Designing an antibody against an AlpA family phage regulatory protein

How can one binder suit a surface that is both charged and greasy? On this AlpA family phage regulatory protein from Dyella monticola, lysines, arginines and glutamates lie among tryptophan, proline and very small residues. An antibody must make up for the water it strips from the charges while fitting the nonpolar parts closely. All structures and binding effects described here are computed predictions, not experimental findings.

Target: MTLPVYVRAADIYTNRKANKIGLLPISRSTWWEWVSAGKAPKPIKLSSRVTAWRTAEVLAFAESQSGVGA

Starting antibody Fv: VH: QVQLQESGPGLVKPSETLSLTCTVSGYSIIEGDIWGWIRQPPGKGLEWIGSILGEEPLGYNPSLKTRVTISVDTSKNQFSLKLSSVTAADTAVYYCARLGSYVPGLGGGRRTAIDIWGQGTMVTVSS VL: QSALTQPPSASGSPGQSVTISCTGTSSDVGYLNYVSWYQQHPGKAPKLMIYEVSKRASGVPDRFSGSKSGNTASLTVSGLQAEDEADYYCSSPARGRRWVFGGGTKLTVL

Backbone model:
């Protein structure tokens, strides 16, 4: 299974009520809080109206947040 | 190298709309940084107004949320503030700023800090 | 309106150290490690001094340092000099896509 090179926010967060598993086990509100705070990876503007993220950067970000040993 | 300059009327009548523009030079505003507006009433502290990423508003101060709009004109490399229904309480120095800068690389995420400020422009709300 | 509590004033003599506190909640200072500190001289725009709790901005002397414990961040200015006399503000992102500032501290060098 190959992942797309770019993903939108809806592909990143997880919506368990809709049974939609994203790249990260966090809610929509948490993702946008992290974007707003500058914590999330740098977005790529495919156009002025299309914001995306490089899948590789989201996955690397997820690894940096793992908090190993909790 | 990256410079921000506020422009707009310095005097606004009560009940009208305050409208300011920030011109960014030396850097494209669509590169993924977070931009925004902060104000400071005379003799008082700093107050965050709102933030934007590209054309996506990221949030507004809840006390101003119903009256504030931040927008972008990518062709002019500018972002703008509109604050409707102003009163004397809106008299302040208004700063445009970069609220978050990103460093290229895997793992994303960067400094959440206001590292670039405009010079500020005084807006007085008076009859 | 300040969501973060700072003392309204602080003072010290040249060469001494002063620490300014910034107290918030688990929804702001305690939420992420992105507390920043700004110095503002009269009539000037604020200047970033410390970001990410403890990192100095470019060109800031190492006598400025920052720390955090729980919901309280601190700025320490050691070896006080006359030019350190200014207003100091803390800031943090907060839950709900907000950014909050402290009320500011007027630092006087005696």
């Amino acid at each position: 299974m190959t992942l797309p090179v770019y993903v939108r926010a809806a592909d990143i967060y997880t919506n368990r009520k809709a049974n939609k598993i994203g790249l990260l086990p966090i809610s929509r509100s948490t993702w946008w809080e992290w974007v707003s705070a500058g914590k999330a990876p740098k977005p790529i503007k495919l156009s002025s109206r299309v914001t995306a993220w490089r899948t590789a950067e989201v996955l690397a970000f997820a690894e940096s947040q793992s908090g190993v040993g909790a | 190298q990256v410079q921000l300059q506020e422009s707009g009327p310095g005097l606004v009548k009560p009940s009208e709309t305050l409208s300011l523009t920030c011109t960014v030079s030396g850097y494209s505003i669509i590169e993924g940084d977070i931009w925004g507006w902060i104000r400071q009433p005379p003799g008082k502290g700093l107050e965050w107004i709102g933030s934007i990423l590209g054309e996506e508003p990221l949030g507004y101060n809840p006390s101003l949320k119903t009256r504030v709009t931040i927008s972008v004109d990518t062709s002019k490399n500018q972002f703008s503030l509109k604050l409707s229904s102003v009163t004397a309480a809106d008299t302040a120095v208004y700063y445009c700023a970069r609220l978050g800068s990103y460093v290229p690389g895997l793992g994303g995420g960067r400094r959440t800090a206001i590292d670039i400020w405009g010079q500020g422009t005084m807006v007085t709300v008076s009859s | 309106q300040s969501a973060l509590t700072q003392p309204p004033s602080a003072s010290g003599s040249p060469g001494q150290s002063v620490t300014i506190s910034c107290t918030g909640t688990s929804s702001d200072v305690g939420y992420l490690n992105y507390v920043s500190w700004y110095q503002q001289h009269p009539g000037k725009a604020p200047k970033l001094m410390i970001y990410e709790v403890s990192k100095r901005a470019s060109g800031v002397p190492d006598r400025f340092s920052g720390s955090k414990s729980g919901n309280t961040a601190s700025l320490t200015v050691s070896g006080l000099q006359a030019e350190d006399e200014a207003d100091y503000y803390c800031s943090s992102p907060a839950r709900g896509r907000r950014w909050v500032f402290g009320g500011g501290t007027k630092l006087t060098v005696l």

HC and LC denote the antibody's heavy and light chains, each numbered sequentially. Every candidate is compared with the parent sequence, the best design up to that point.

Q: HC Ile30 grazes target Lys45, and LC Tyr34 rests against target Lys39. What does HC Ile30Asp/LC Tyr34Glu do?

A: The pair is computed to be favorable and enters the parent sequence. Glu34 forms a salt bridge with target Lys39, Asp30 lightly touches target Lys45 and Ser48, and HC Tyr27 and Asp33 gain polar contacts with target Lys42. Acids plausibly suit these lysines, though neither mutation can be credited alone.

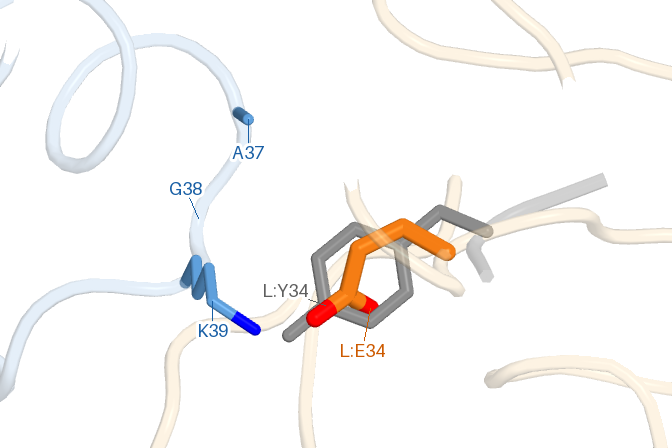
LC Tyr34Glu beside target Ala37, Gly38 and Lys39, with the old side chain gray, the new one orange and the target blue. These views use one predicted model apiece and draw its polar contacts as dashes; only those that persist from model to model count as bonds in the text.

Q: LC Arg95 makes a salt bridge with target Glu33. How does LC Arg95Gly fare?

A: It is computed to be strongly unfavorable, and no reliable pose emerges. Glycine gives up the charge pair and may also loosen the loop.

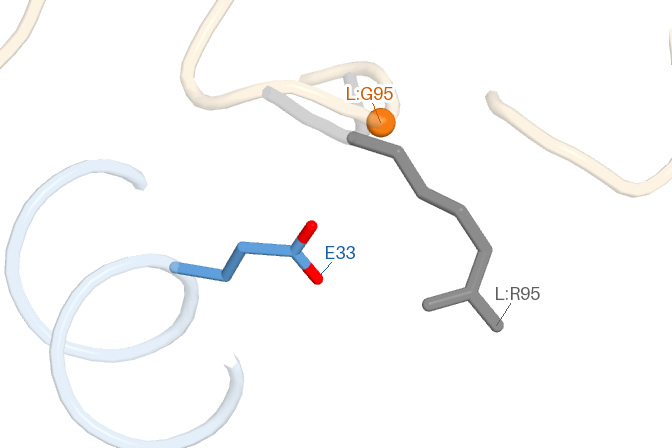
LC Arg95Gly with target Glu33.

Q: HC Leu53 lies against target Pro43. What follows from HC Leu53Arg?

A: The effect is computed to be highly unfavorable, leaving the binding mode uncertain. Arginine probably makes a poor partner for a nonpolar proline in a lysine-rich stretch.

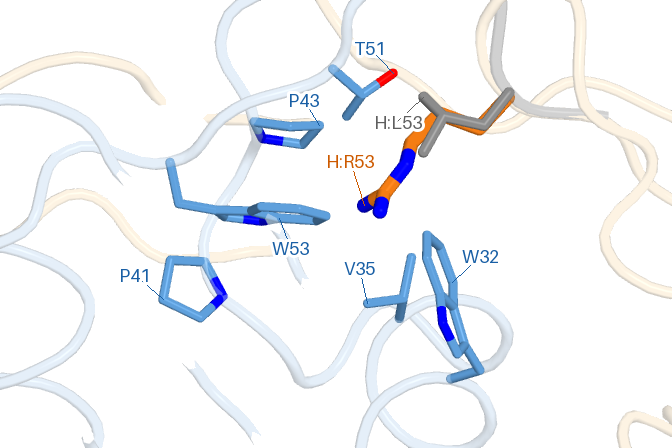
HC Leu53Arg laid onto the parent's pose, near target Trp32, Val35, Pro41, Pro43 and Thr51.

Q: HC Leu58 contacts target Trp32 and Ser36, while HC Thr112 contacts target Ala37 and Gly38. What about HC Leu58Thr/Thr112Met?

A: This candidate is computed to be very unfavorable and cannot be placed with confidence. Threonine may cover the tryptophan poorly, or methionine may crowd its small neighbors.

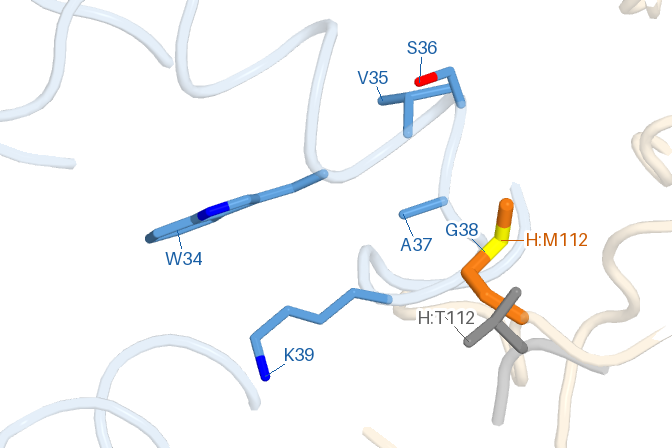
HC Thr112Met laid onto the parent's pose, beside target residues Trp34 through Lys39.

Q: With HC Thr112 on target Ala37 and Gly38, and LC Glu34 paired with target Lys39, what does HC Thr112Val/LC Glu34Tyr bring?

A: The combination is computed to be unfavorable. Val112 keeps threonine's contacts, but Tyr34 merely leans on the lysine, and packing on target Glu33, Trp34 and Ser36 thins. The lost salt bridge is a likely cause, although valine may contribute.

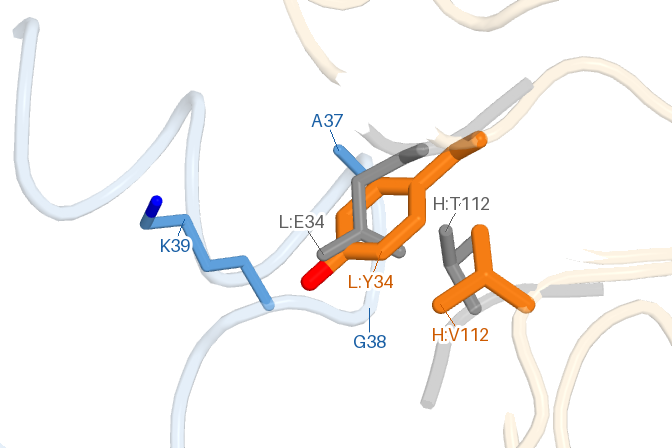
HC Thr112Val/LC Glu34Tyr with target Ala37, Gly38 and Lys39.

Q: The backbone of LC Gly96 hydrogen-bonds to target Glu33. LC Arg97 packs against target Trp32, Glu33 and Ser36, close to the like charge of target Arg28. How does LC Gly96Asn/Arg97Trp compare?

A: It is computed to be much less favorable, with no dependable pose. Any relief of repulsion seems outweighed, perhaps by added bulk or by losing a positive charge beside the glutamate.

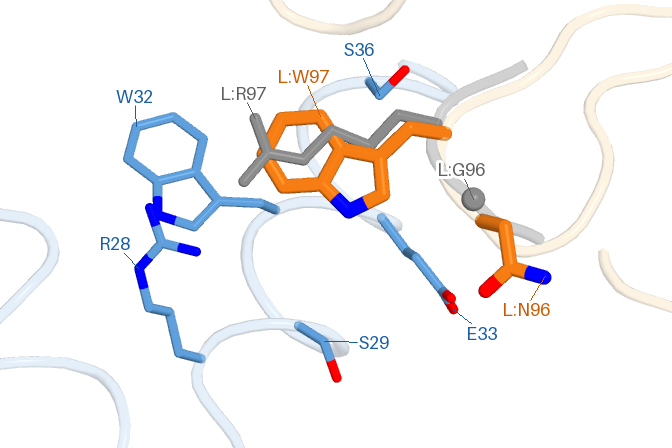
LC Gly96Asn/Arg97Trp near target Arg28, Trp32, Glu33 and Ser36.

Q: HC Gly32 brushes target Lys42, Pro43 and Lys45, and HC Gly100 brushes target Gly38. What happens with HC Gly32Phe/Gly100Leu?

A: Together they are computed to be strongly unfavorable. Phe32 packs along target residues 42 to 45 and Thr51, and Leu100 meets target Gly38, but the antibody shifts and HC Tyr27 loses its hydrogen bond. The added bulk may displace the original fit.

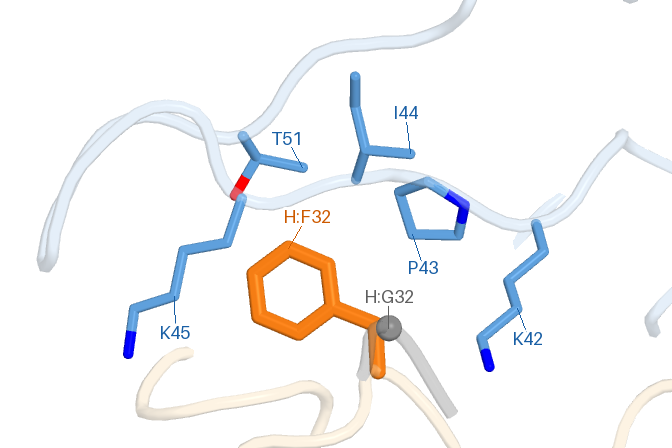
HC Gly32Phe against target Lys42, Pro43, Ile44, Lys45 and Thr51.

Q: HC Leu58 sits on target Trp32 and Ser36. What does HC Leu58Ser do?

A: Serine is computed to be highly unfavorable, and the pose becomes unreliable. This lone mutation suggests that leucine's nonpolar cover of the tryptophan matters.

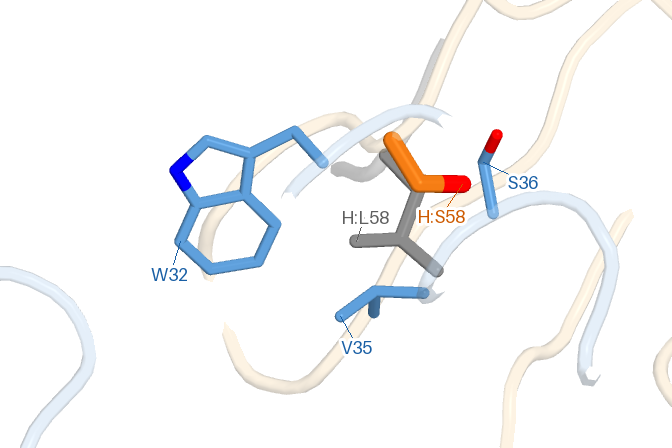
HC Leu58Ser with target Trp32, Val35 and Ser36.

Q: And HC Leu58Asp, at that same contact with target Trp32 and Ser36?

A: Aspartate is also computed to be very unfavorable, with no settled pose. Like serine and threonine, it is shorter and more polar than leucine, and burying its charge would likely add a cost.

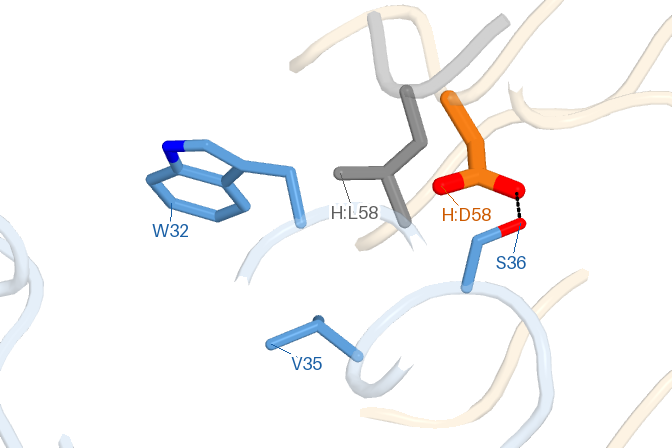
HC Leu58Asp with target Trp32, Val35 and Ser36.

Q: HC Gly32 skims target Lys42, Pro43 and Lys45, and HC Ile34 packs against target Ser36. What comes of HC Gly32Trp/Ile34Glu?

A: The result is computed to be unfavorable. Trp32 makes the same contacts as phenylalanine, while Glu34 scarcely reaches the serine. The pose moves: HC Arg110 gains hydrogen bonds to the target backbone, but HC Tyr27 and Asp33 release target Lys42, and HC Leu58 leaves target Trp32. These losses apparently outweigh the gains.

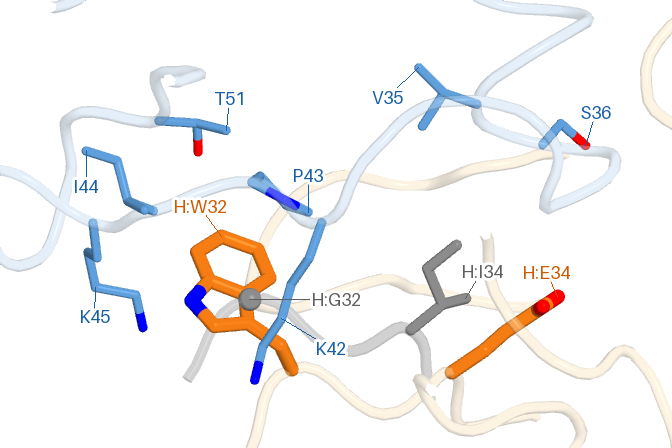
HC Gly32Trp/Ile34Glu with target Ser36, Lys42, Pro43, Lys45 and Thr51.

Q: HC Tyr102 packs on target Pro41 and Phe61 and makes backbone hydrogen bonds with target Gly38 and Lys42. LC Arg97 lies against target Trp32, Glu33 and Ser36. How does HC Tyr102Arg/LC Arg97Pro turn out?

A: The pair is computed to be sharply unfavorable and yields no trustworthy pose. Arginine replaces aromatic packing with a charge near lysines, and proline constrains its loop, so either could be responsible.

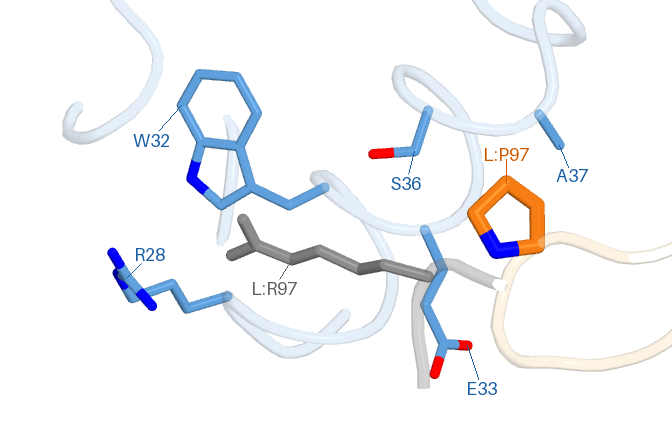
LC Arg97Pro near target Arg28, Trp32, Glu33, Ser36 and Ala37.

Q: HC Ile34 touches target Ser36, and LC Gly96 bonds through its backbone to target Glu33. What is the effect of HC Ile34Ser/LC Gly96Asn?

A: It is computed to be strongly unfavorable. Asn96 preserves the backbone bond, but Ser34 has no stable target contact, and the shifted antibody loses two polar links to target Lys42. Missing isoleucine packing could explain this, though asparagine is not cleared.

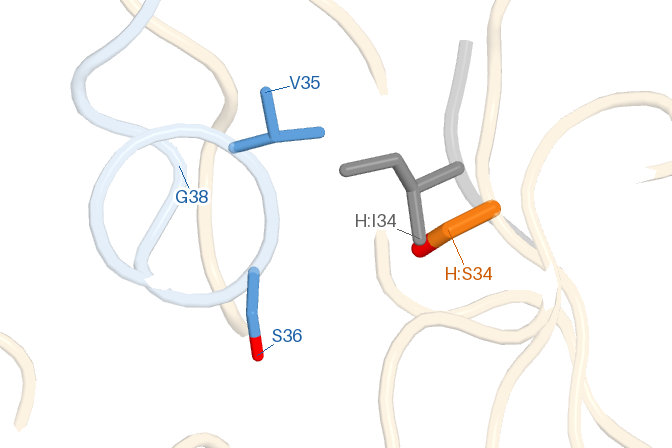
HC Ile34Ser with target Val35, Ser36 and Gly38.

Q: HC Tyr27 hydrogen-bonds to target Lys42, which HC Gly32 grazes along with target Pro43 and Lys45. What about HC Tyr27Lys/Gly32Thr?

A: This candidate is computed to be far less favorable, and its placement is uncertain. Lysine may repel target Lys42, and threonine may not fit where glycine does.

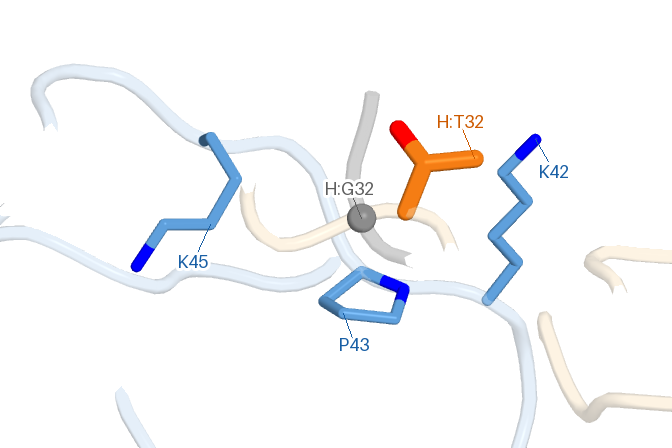
HC Gly32Thr laid onto the parent's pose, by target Lys42, Pro43 and Lys45.

Q: HC Glu55 forms a salt bridge with target Arg49, and LC Pro93 rests on target Ala37. How does HC Glu55Val/LC Pro93His fare?

A: The mutations are computed to be highly unfavorable, with no convincing pose. Valine cannot pair with the arginine, and histidine may disturb a compact contact, but their effects cannot be separated.

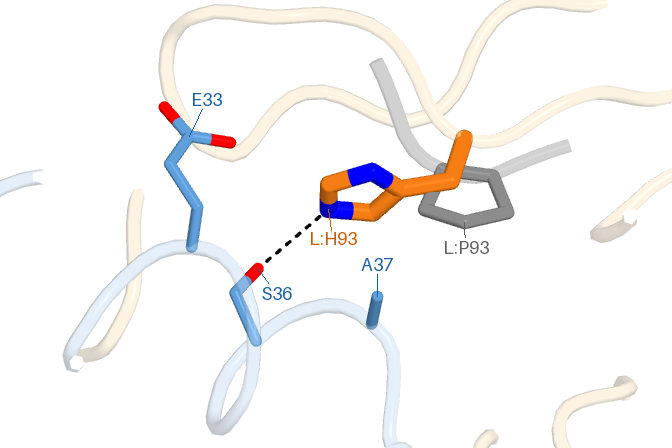
LC Pro93His near target Glu33, Ser36 and Ala37.

Q: HC Gly100 makes only glancing contact with target Gly38. What does HC Gly100Val do?

A: Valine is computed to be strongly favorable and joins the parent sequence. It packs on target Gly38, while HC Asp30 gains a hydrogen bond to target Ser48 and HC Leu53 reaches target Lys45. HC Tyr27 and LC Leu32 each lose a contact. Valine probably fills the space beside a residue with no side chain. Leucine touched the same glycine, but came with HC Gly32Phe, so its own effect is unknown.

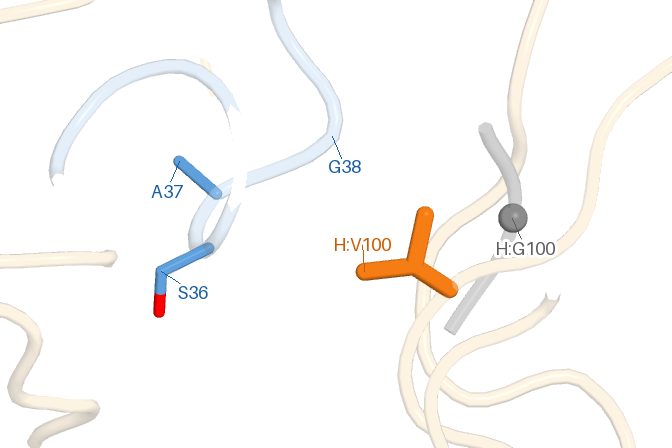
HC Gly100Val with target Ser36, Ala37 and Gly38.

Q: HC Gly32 now brushes target Pro43 and Lys45, and HC Gly54 brushes target Lys45 and Ser48. What follows from HC Gly32Leu/Gly54Asn?

A: The change is computed to be very unfavorable. Leu32 packs on target residues 43 to 45, and Asn54 hydrogen-bonds to target Lys45, Thr51 and the Ser48 backbone. HC Asp30 trades target Ser48 for a salt bridge to Lys45, which HC Leu53 no longer touches. These contacts do not readily explain the result; strain from replacing glycines is one possibility.

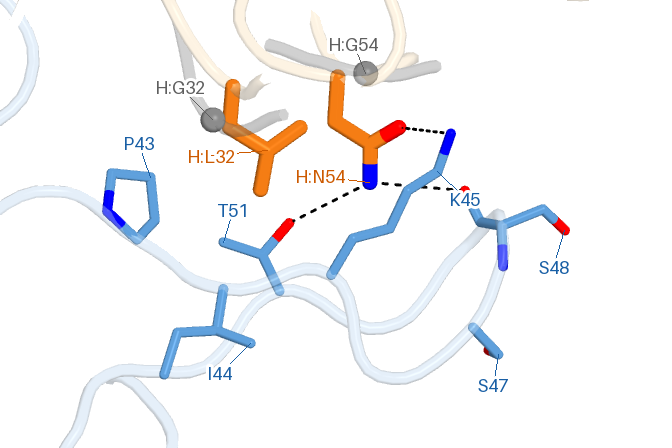
HC Gly32Leu/Gly54Asn with target Pro43, Ile44, Lys45, Ser48 and Thr51.

The best design carries HC Ile30Asp/Gly100Val and LC Tyr34Glu. It is computed to be far more favorable than the start, with a confidently modelled interface.

Final sequence: VH: QVQLQESGPGLVKPSETLSLTCTVSGYSIDEGDIWGWIRQPPGKGLEWIGSILGEEPLGYNPSLKTRVTISVDTSKNQFSLKLSSVTAADTAVYYCARLVSYVPGLGGGRRTAIDIWGQGTMVTVSS VL: QSALTQPPSASGSPGQSVTISCTGTSSDVGYLNEVSWYQQHPGKAPKLMIYEVSKRASGVPDRFSGSKSGNTASLTVSGLQAEDEADYYCSSPARGRRWVFGGGTKLTVL

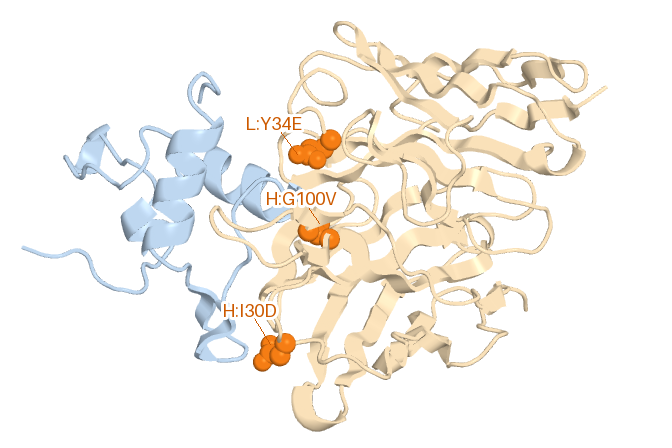
The final complex, with the target pale blue, the antibody pale orange and side chains that differ from the start as orange spheres.

For this target, the predictions favor a compact nonpolar side chain at HC 100 against target Gly38, leucine at HC 58 on target Trp32, leucine at HC 53 on target Pro43, and arginine at LC 95 facing target Glu33. These preferences rest on single mutations.

Less directly, they favor acids along the basic stretch: HC Asp30 by target Lys45 and Ser48, HC Glu55 with target Arg49, and LC Glu34, although its bridge to target Lys39 is not among the final model's main contacts. Paired mutations also suggest keeping HC Ile34 and Tyr102 and LC Pro93, Gly96 and Arg97.

The predictions argue against short polar residues at HC 58, arginine at HC 53 and, tentatively, any side chain at HC 32, where every replacement came in an unfavorable pair. Extra contacts alone do not make a candidate better.